# Side-chain swaps in an antibody against a fungal thioredoxin

The surface this antibody Fv covers is a patch of loops, the start of a helix and a little of one strand on thioredoxin from Fungi incertae sedis. It includes the exposed tryptophan, glycine and proline of the protein's redox motif. Nothing here has been tested in an assay, so all structures and binding effects are model predictions.

Target: MVKVLSTKKEWDELYDSGAKIAVDFFAEWCGPCKFISPYFAELSEKYPDITFVKIDVDSDELGPVAEELGISAMPTFKVFHKKKQVSELVGASKDKLKDLVDSLHSHE

Starting design: VH: QVQLLESGGGLVQPGGSLRLSCAASGFTLSDYYMSWVRQAPGKGLEWVSGIEPYEPFAYYADSVKGRFTISRDNSKNTLYLQMNSLRAEDTAVYYCARMAPGYYYEPNNSYWGQGTLVTVSS VL: QSVLTQPPSASGTPGQRVTISCSGSSSNSNFSHISWYQQLPGTAPKLLIYKNNKRPSGVPDRFSGSKSGTSASLAISGLQSEDEADYYCSAIDIDTQTHVFGGGTKLTVL

Predicted structure:
């Protein structure tokens, strides 16, 4: 089950840990976001070295974080390691999302 | 500069078919949620159909569901509306539009064509 | 099916402030952010407000928007004769993933 972050503190602590992080940026009004969400959760069970989280772009506390990160379309997936964005994917492609996660898994 | 140019409107009999085209320039059409919106003479705006930017998720108003199909051809940067089983109440000006909302940080981001008239009459 | 309701007309005199309401038809309506469009006679609609209260570049600050619960409002201050137009609110019905326009409000500047 993939956690939806609710506070900036949660995000900052996770980001500052330097962990491998996969983020699903979503909105409740986004149909493709609902389509891809179960697959994102499936991937989270297969890659225990990656922390999978979701951020609602309309969240009071995390909307500004999404804005700062340049989210301009939904869904957007961003992957982070060692306090840096490694890569991103815009759109709800399962194959490309798998590739994005694989690239993070292999990231040094 | 962003431009949308509709074409393919005209006079058609009830039960007929018509395909509308919308040529986009100044942006990559497949990066954006795109809509068809219609306005019957003297009436308000009615959203007809929309298509998501990446996977081709398509949505339809109840009034056209099963009769109309939205699509795009990315190689031509063109949006389409296939209209089948046309009825008199489908008579309207049809606009192609890149509408807000749906995207964070889209600059100045509602763009509409000038519309194409579809008349369904015996 | 979910509906956005607007008054069919509004009026004011130059320099005045007018407001136009937009509301969901029931407490069960689940709409996204509200947008507002202006349609001058014989032209395509133009975006005035997005995300409830934000203005695109080039829209004067005398246009403002707000939303509280299922109700939204467009305010036009310093009314000018060029503001005479039809005004539409719009949103996504989150449950059906369809866009909805309000019925429109014809603004007359007296």
């Amino acid at each position: 089950m993939v956690k939806v972050l609710s506070t900036k503190k949660e995000w900052d602590e996770l980001y500052d840990s330097g962990a491998k992080i996969a983020v699903d940026f979503f909105a409740e009004w986004c149909g493709p976001c609902k389509f891809i969400s179960p697959y994102f959760a499936e991937l989270s069970e297969k890659y225990p070295d990656i922390t999978f989280v979701k951020i609602d772009v309309d969240s009071d506390e995390l909307g500004p974080v999404a804005e700062e990160l340049g989210i301009s379309a939904m869904p957007t997936f961003k992957v982070f390691h060692k306090k840096k964005q490694v890569s991103e994917l815009v759109g709800a492609s399962k194959d490309k999302l798998k590739d994005l996660v694989d690239s993070l898994h292999s990231h040094e | 500069q962003v431009q949308l140019l509709e074409s393919g409107g005209g006079l058609v009999q009830p039960g007929g078919s018509l395909r509308l085209s919308c040529a986009a320039s100044g942006f990559t059409l497949s990066d954006y949620y795109m809509s068809w919106v219609r306005q019957a003479p003297g009436k308000g705006l009615e959203w007809v159909s929309g298509i998501e930017p990446y996977e081709p998720f398509a949505y339809y108003a109840d009034s056209v569901k099963g009769r109309f199909t939205i699509s795009r051809d990315n190689s031509k940067n063109t949006l389409y509306l296939q209209m089948n089983s046309l009825r008199a109440e489908d008579t309207a000006v049809y606009y192609c539009a890149r509408m807000a909302p749906g995207y964070y940080y889209e600059p100045n981001n509602s763009y509409w064509g000038q519309g194409t008239l579809v008349t369904v009459s015996s | 099916q979910s509906v956005l309701t607007q008054p069919p007309s509004a009026s004011g005199t130059p320099g005045q402030r007018v407001t136009i309401s937009c509301s969901g038809s029931s407490s069960n309506s689940n709409f996204s952010h509200i947008s507002w469009y202006q349609q001058l006679p014989g032209t395509a609609p133009k975006l005035l407000i997005y995300k409830n209260n934000k203005r695109p570049s080039g829209v004067p600050d005398r246009f403002s928007g707000s939303k509280s619960g299922t109700s939204a409002s467009l305010a036009i201050s310093g009314l000018q004769s060029e503001d005479e137009a039809d005004y539409y609110c719009s949103a996504i019905d989150i449950d059906t993933q369809t866009h909805v326009f309000g019925g429109g409000t014809k603004l007359t500047v007296l």

Numbering runs sequentially along each chain, with no antibody scheme applied. Initially, light-chain S32, I92 and I94 gather around target W29, while light-chain H33 and Q97 hydrogen-bond to target D58 and the G31 backbone, respectively. CDR-H2 covers target P32, F35 and V90 to A92, and CDR-H3 reaches target A73.

Each round is compared with the working design, meaning the best so far, which at first is the starting design.

## Round 1: heavy-chain Y103->L

Predicted affinity is essentially unchanged, and the swap is dropped. This CDR-H3 tyrosine rests on target A73, whereas leucine meets target W29 and M74, reasonable partners for an aliphatic group. Light-chain H33 loses its hydrogen bond to target D58, which may offset any benefit.

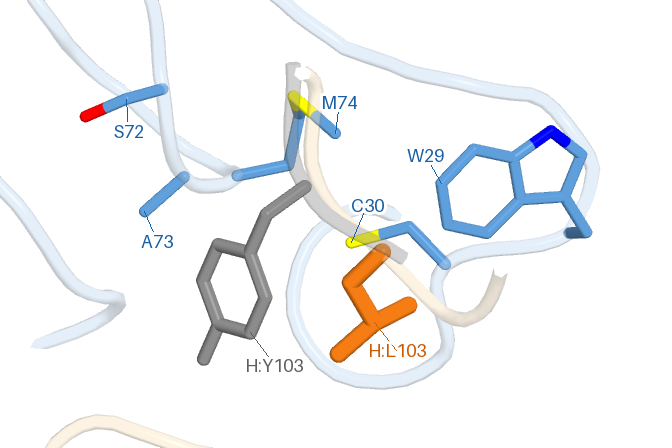
Heavy-chain Y103->L near target W29, A73 and M74, with the old side chain gray, the new one orange and target residues blue. Only one of the repeated predictions is pictured each time, with dashes for its possible hydrogen bonds; the text follows the consensus of the predictions, so the two can differ.

## Round 2: heavy-chain F57->S and Y104->L

The pair gives a predicted loss and is discarded. Heavy-chain F57, in CDR-H2, lies against target P32 and F35, while heavy-chain Y104, in CDR-H3, only grazes target S72 and M74. The variant cannot be placed reliably. Removing a ring from a hydrophobic patch could matter, but neither swap is isolated.

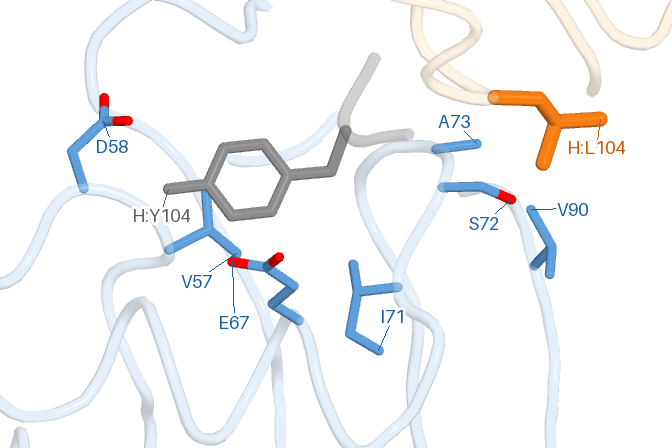
Heavy-chain Y104->L near target V57, I71 and S72, with the variant overlaid on the earlier pose.

## Round 3: heavy-chain E55->W and E106->S

Predicted affinity holds level, so neither is kept. Tryptophan moves this CDR-H2 position from target A92 to F35, and CDR-H3 position 106 has no stable contact either way. Heavy-chain Y54 gains a hydrogen bond to the target V90 backbone, and light-chain K54 forms a salt bridge with target E67. Added contacts evidently need not add up to a better design.

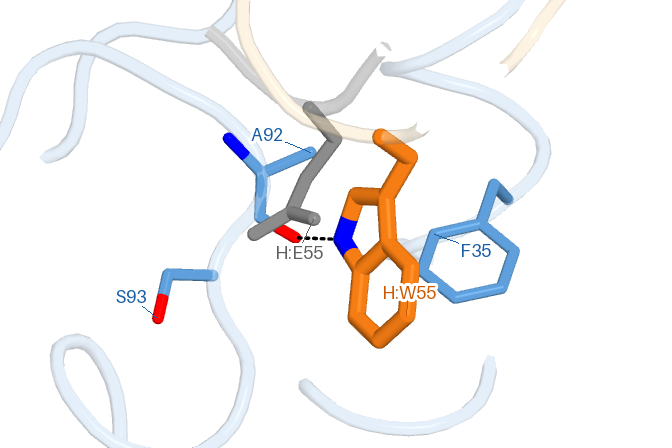
Heavy-chain E55->W beside target F35, A92 and S93.

## Round 4: heavy-chain Y105->F

This swap is predicted to be neutral and is set aside. The CDR-H3 tyrosine has no lasting contact. Without the hydroxyl, the ring settles against target V57, I71, S72 and M74, and its backbone hydrogen-bonds to that of target S72. That mostly hydrophobic patch should suit phenylalanine, so the contacts leave the flat result unexplained.

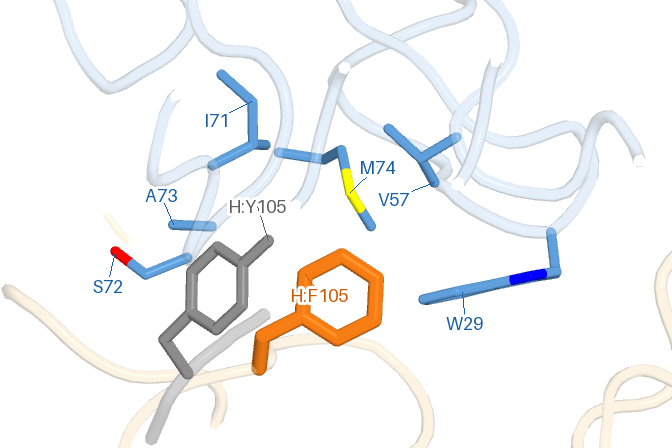
Heavy-chain Y105->F near target V57, I71, S72 and M74, with the old binder overlaid on the new pose.

## Round 5: heavy-chain F57->G and Y104->T

There is no clear predicted change, and the working design stays. Glycine gives up the packing on target P32 and F35, and threonine just brushes target S72, A73 and M74. Meanwhile, heavy-chain Y105 picks up target V57 and a backbone-to-backbone hydrogen bond with target S72. Perhaps that compensates for the missing phenylalanine.

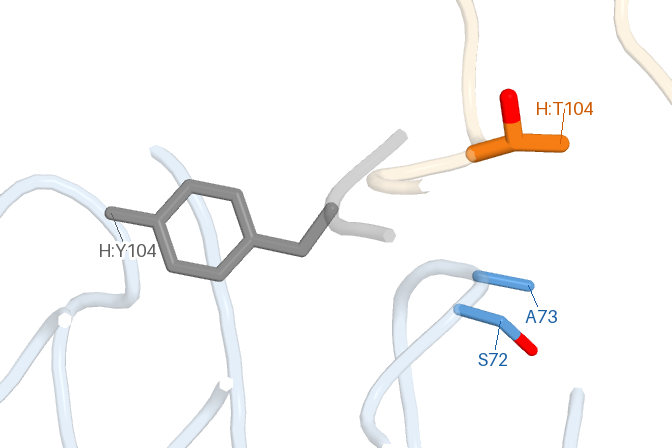
Heavy-chain Y104->T near target S72 and A73, with the old binder overlaid on the new pose.

## Round 6: light-chain S32->M

Predicted affinity decreases sharply, and serine stays. This small CDR-L1 residue sits against target W29, whereas the methionine variant has no dependable binding pose. A plausible reading is that the space beside the indole ring cannot take a long side chain, even a hydrophobic one.

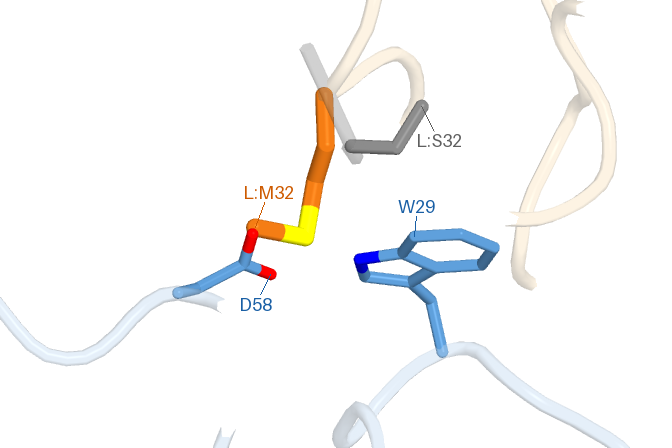
Light-chain S32->M near target W29 and D58.

## Round 7: light-chain I94->R

The result is a large predicted loss, and the swap is rejected. In CDR-L3, isoleucine presses against target E28 and W29; with arginine, the complex's arrangement becomes uncertain. Although the glutamate might look like a salt-bridge partner, this spot probably favors a compact nonpolar group over a long, charged one.

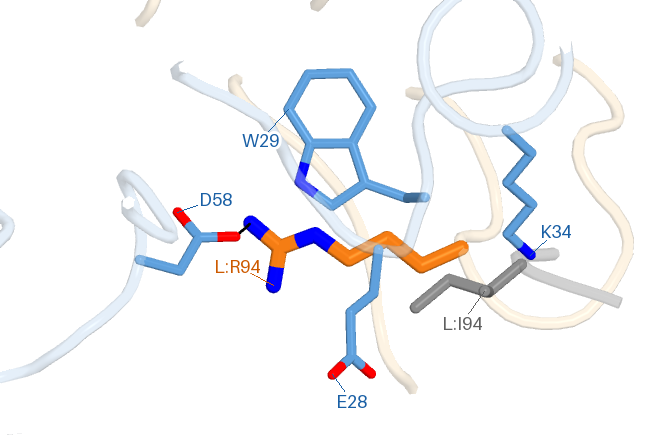
Light-chain I94->R near target E28, W29 and K34.

## Round 8: heavy-chain Y54->N and Y105->F

Predicted affinity hardly moves, and both are dropped. Heavy-chain Y54, in CDR-H2, covers target V90 and G91, but the smaller asparagine only skims V90. The new phenylalanine reaches target V57 and I71, heavy-chain Y104 meets target S72, and light-chain H33 loses its bond to target D58. These changes may roughly cancel.

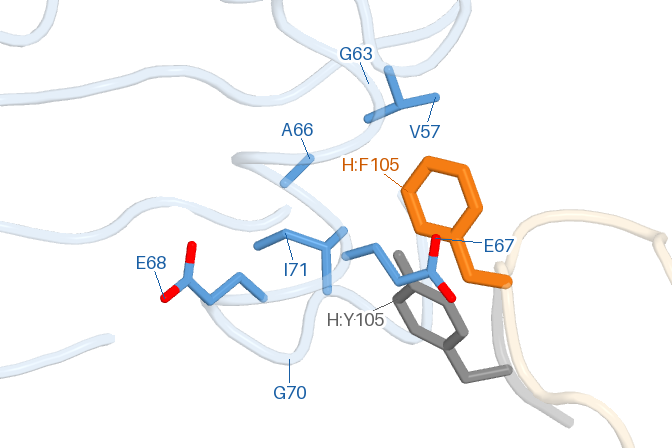
Heavy-chain Y105->F near target V57, E67 and I71.

## Round 9: heavy-chain F57->L and G102->F

Together these bring a predicted loss and are not kept. The original phenylalanine contacts target P32 and F35, and the CDR-H3 glycine lightly touches target W29. No trustworthy pose emerges for the variant. Leucine may fit less well, or a ring in place of glycine may crowd the loop; this round cannot say which.

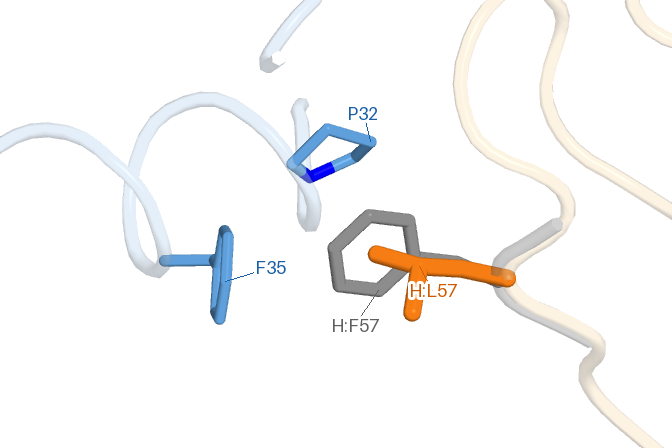
Heavy-chain F57->L near target P32 and F35, with the variant overlaid on the earlier pose.

## Round 10: heavy-chain Y105->T and light-chain I94->V

The prediction is a tie, leaving the working design as it is. Threonine makes glancing contact with target S72, where tyrosine had no steady partner. Valine preserves the packing on target E28 and W29 and adds a hydrogen bond from its backbone to target K34. Unlike arginine, it retains isoleucine's branched, nonpolar character, which may be why it is tolerated.

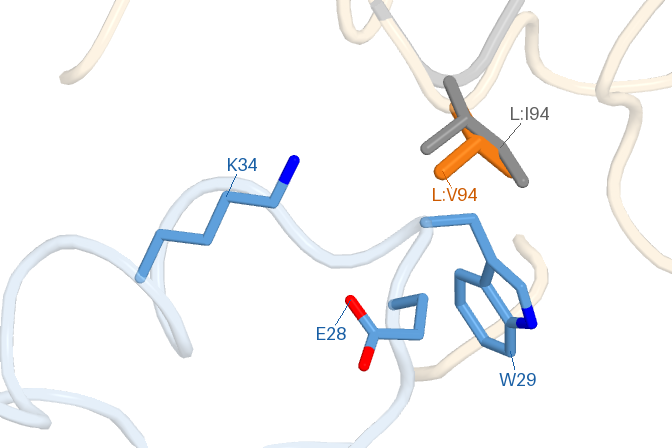
Light-chain I94->V beside target E28, W29 and K34.

## Round 11: heavy-chain Y54->L and F57->L

Predicted affinity decreases, so both aromatics stay. Heavy-chain L54 barely reaches target V90 and G91, which tyrosine covered, and heavy-chain L57 keeps target F35 but loses P32. Thinner packing along CDR-H2 is a likely cause, though the two swaps' shares are unknown.

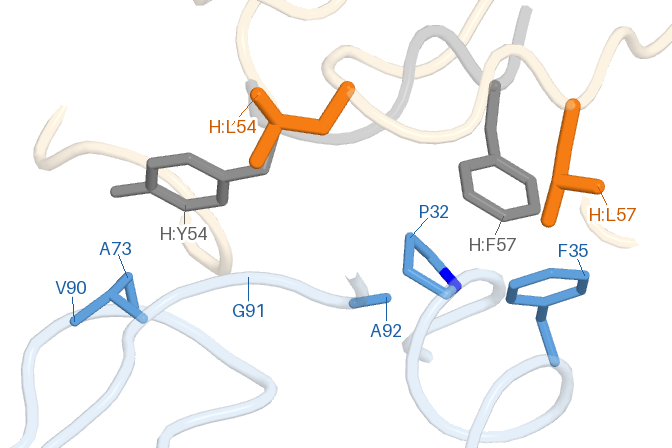
Heavy-chain Y54->L and F57->L near target P32, F35, V90 and G91.

## Round 12: heavy-chain P101->L and Y103->R

This pair yields a predicted gain, and both enter the working design. Neither proline nor leucine at CDR-H3 position 101 holds a steady contact here. Arginine trades tyrosine's packing on target A73 for faint contact with target W29, S72, A73 and M74. That does not explain the gain. Removing proline's backbone constraint might let the loop adjust, but neither swap can be credited alone.

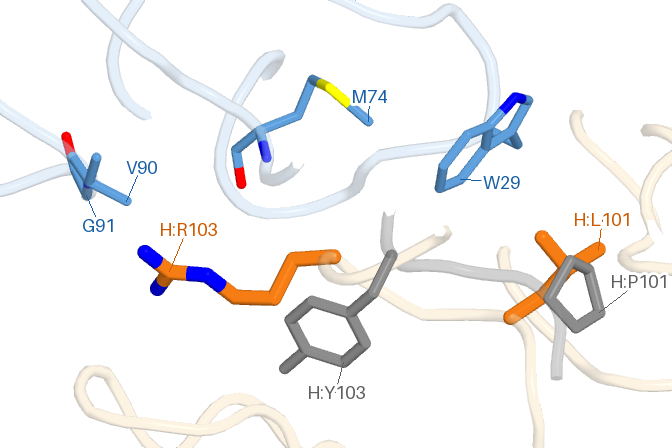
Heavy-chain P101->L and Y103->R near target W29 and M74, with the old binder overlaid on the new pose.

## Round 13: heavy-chain E52->Y

Predicted affinity increases greatly, and the swap is carried forward. Both the old and new CDR-H2 residues contact target P32, but an aromatic face generally suits a proline ring better than a carboxylate does. New packing also appears between heavy-chain E55 and target S93, heavy-chain Y59 and target G31, and heavy-chain Y104 and target S72. The tyrosine may help seat the whole heavy chain.

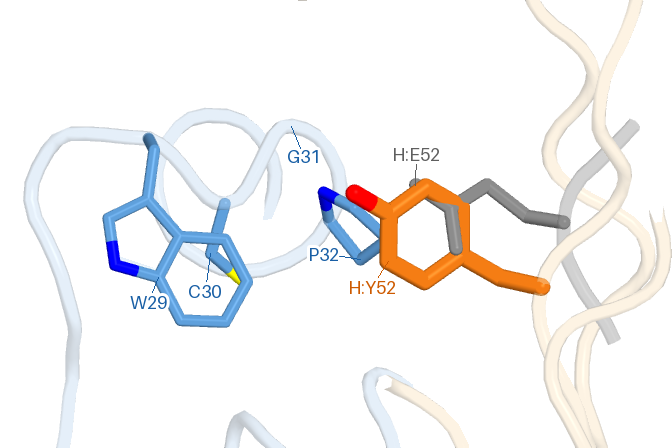
Heavy-chain E52->Y beside target W29, G31 and P32.

## Round 14: light-chain I92->T

Against the updated working design, predicted affinity is about the same, and isoleucine is retained. Both residues at this CDR-L3 position lean on target W29. Threonine is also branched at its beta carbon, so it may preserve enough of the shape despite being more polar.

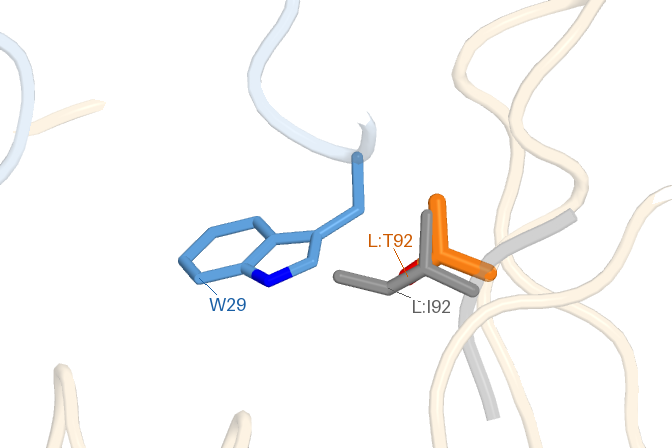
Light-chain I92->T beside target W29.

## Round 15: heavy-chain Y59->Q

A large predicted loss rules this swap out. The CDR-H2 tyrosine lies over target G31, which glutamine scarcely reaches. Glycine leaves the backbone exposed, and a flat ring probably covers it better than a flexible amide. Light-chain Q97 gains contact with target W29 and a hydrogen bond to the target E28 backbone, without making up the difference.

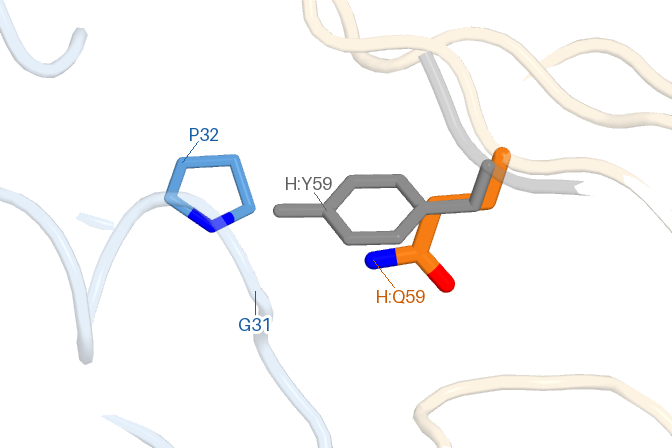
Heavy-chain Y59->Q near target G31 and P32.

## Round 16: heavy-chain F57->L

On its own, this swap decreases predicted affinity and is discarded. Phenylalanine now spans target P32, F35 and A92, while leucine misses A92. Heavy-chain Y54 gains target G91 and light-chain Q97 bonds to the target E28 backbone, but not enough is recovered. The ring's broader reach seems useful here, although round 5 shows it can be removed without a predicted cost in another combination.

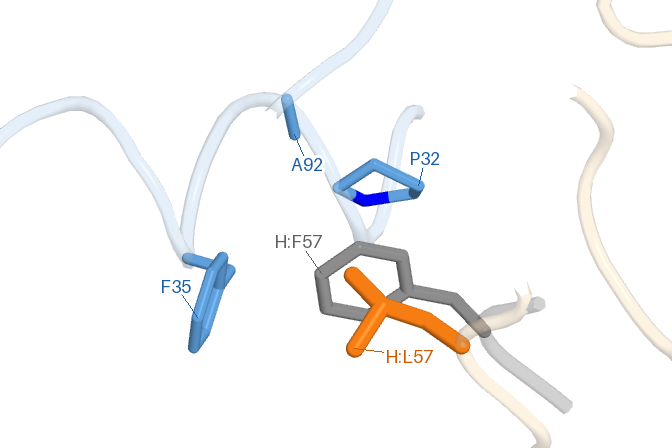
Heavy-chain F57->L beside target P32, F35 and A92.

## Round 17: heavy-chain E55->Q and light-chain S32->E

Predicted affinity decreases steeply, and neither is adopted. Heavy-chain E55 packs against target A92 and S93 and hydrogen-bonds to the A92 backbone, whereas glutamine keeps only a faint touch on A92. Light-chain E32 loses serine's contact with target W29, and a new bond from heavy-chain Y52 to the W29 backbone brings no rescue. The result fits the crowding suspected in round 6, but either swap could be responsible.

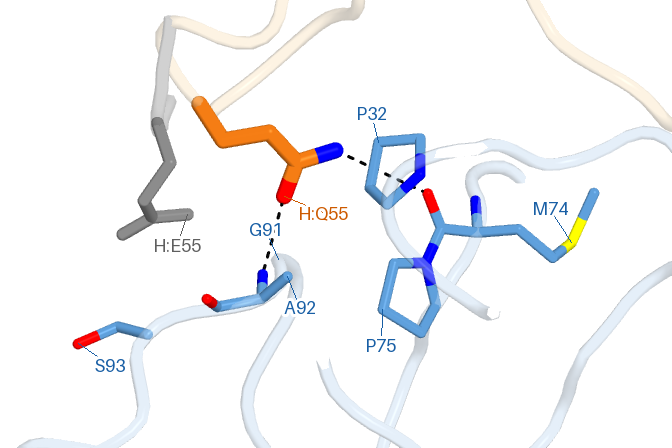
Heavy-chain E55->Q near target G91, A92 and S93.

## Round 18: heavy-chain Y104->F

No appreciable change is predicted, so tyrosine stays. It now nestles against target W29, V57, S72 and M74. Phenylalanine exchanges W29 for target I71 and keeps the others, suggesting that the hydroxyl contributes little on this largely hydrophobic patch.

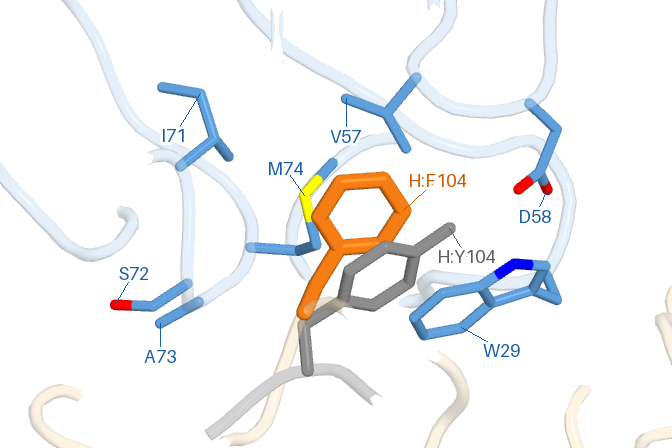
Heavy-chain Y104->F near target W29, V57, I71, S72 and M74.

## The overall best design

The best design carries heavy-chain E52->Y, P101->L and Y103->R, with the light chain unchanged. It shows a large predicted gain over the start, and its interface is modelled with confidence.

Final design: VH: QVQLLESGGGLVQPGGSLRLSCAASGFTLSDYYMSWVRQAPGKGLEWVSGIYPYEPFAYYADSVKGRFTISRDNSKNTLYLQMNSLRAEDTAVYYCARMALGRYYEPNNSYWGQGTLVTVSS VL: QSVLTQPPSASGTPGQRVTISCSGSSSNSNFSHISWYQQLPGTAPKLLIYKNNKRPSGVPDRFSGSKSGTSASLAISGLQSEDEADYYCSAIDIDTQTHVFGGGTKLTVL

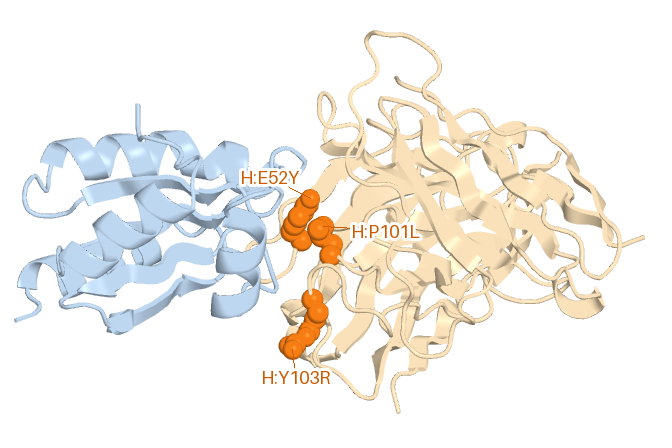
The whole final complex, with the target pale blue, the binder pale orange and the side chains that differ from the start as orange spheres.

## What this target wants from a binder

The predictions favor aromatic cover over target G31, P32 and F35. Heavy-chain Y52, Y59 and F57 provide it, and single swaps support each, most strongly the two tyrosines. Nearby, heavy-chain Y54 rests on target V90 and heavy-chain E55 bonds to the target A92 backbone, though neither was tested alone.

Around target W29, the predictions favor compact side chains: serine at light-chain 32 and beta-branched residues at light-chain 92 and 94. Heavy-chain L101 also contacts this tryptophan in the final model, but its support comes only as a pair with heavy-chain R103. Heavy-chain 104 accepts either tyrosine or phenylalanine against target V57, S72 and M74. Light-chain H33 and Q97 supply hydrogen bonds to target D58 and the G31 backbone, although the H33 bond can disappear without a net predicted loss.

On this evidence, avoid long or charged replacements at light-chain 32 and 94, glutamate at heavy-chain 52, glutamine at heavy-chain 59 and leucine at heavy-chain 57. Be wary of counting on extra contacts alone, since several variants make them without any predicted gain.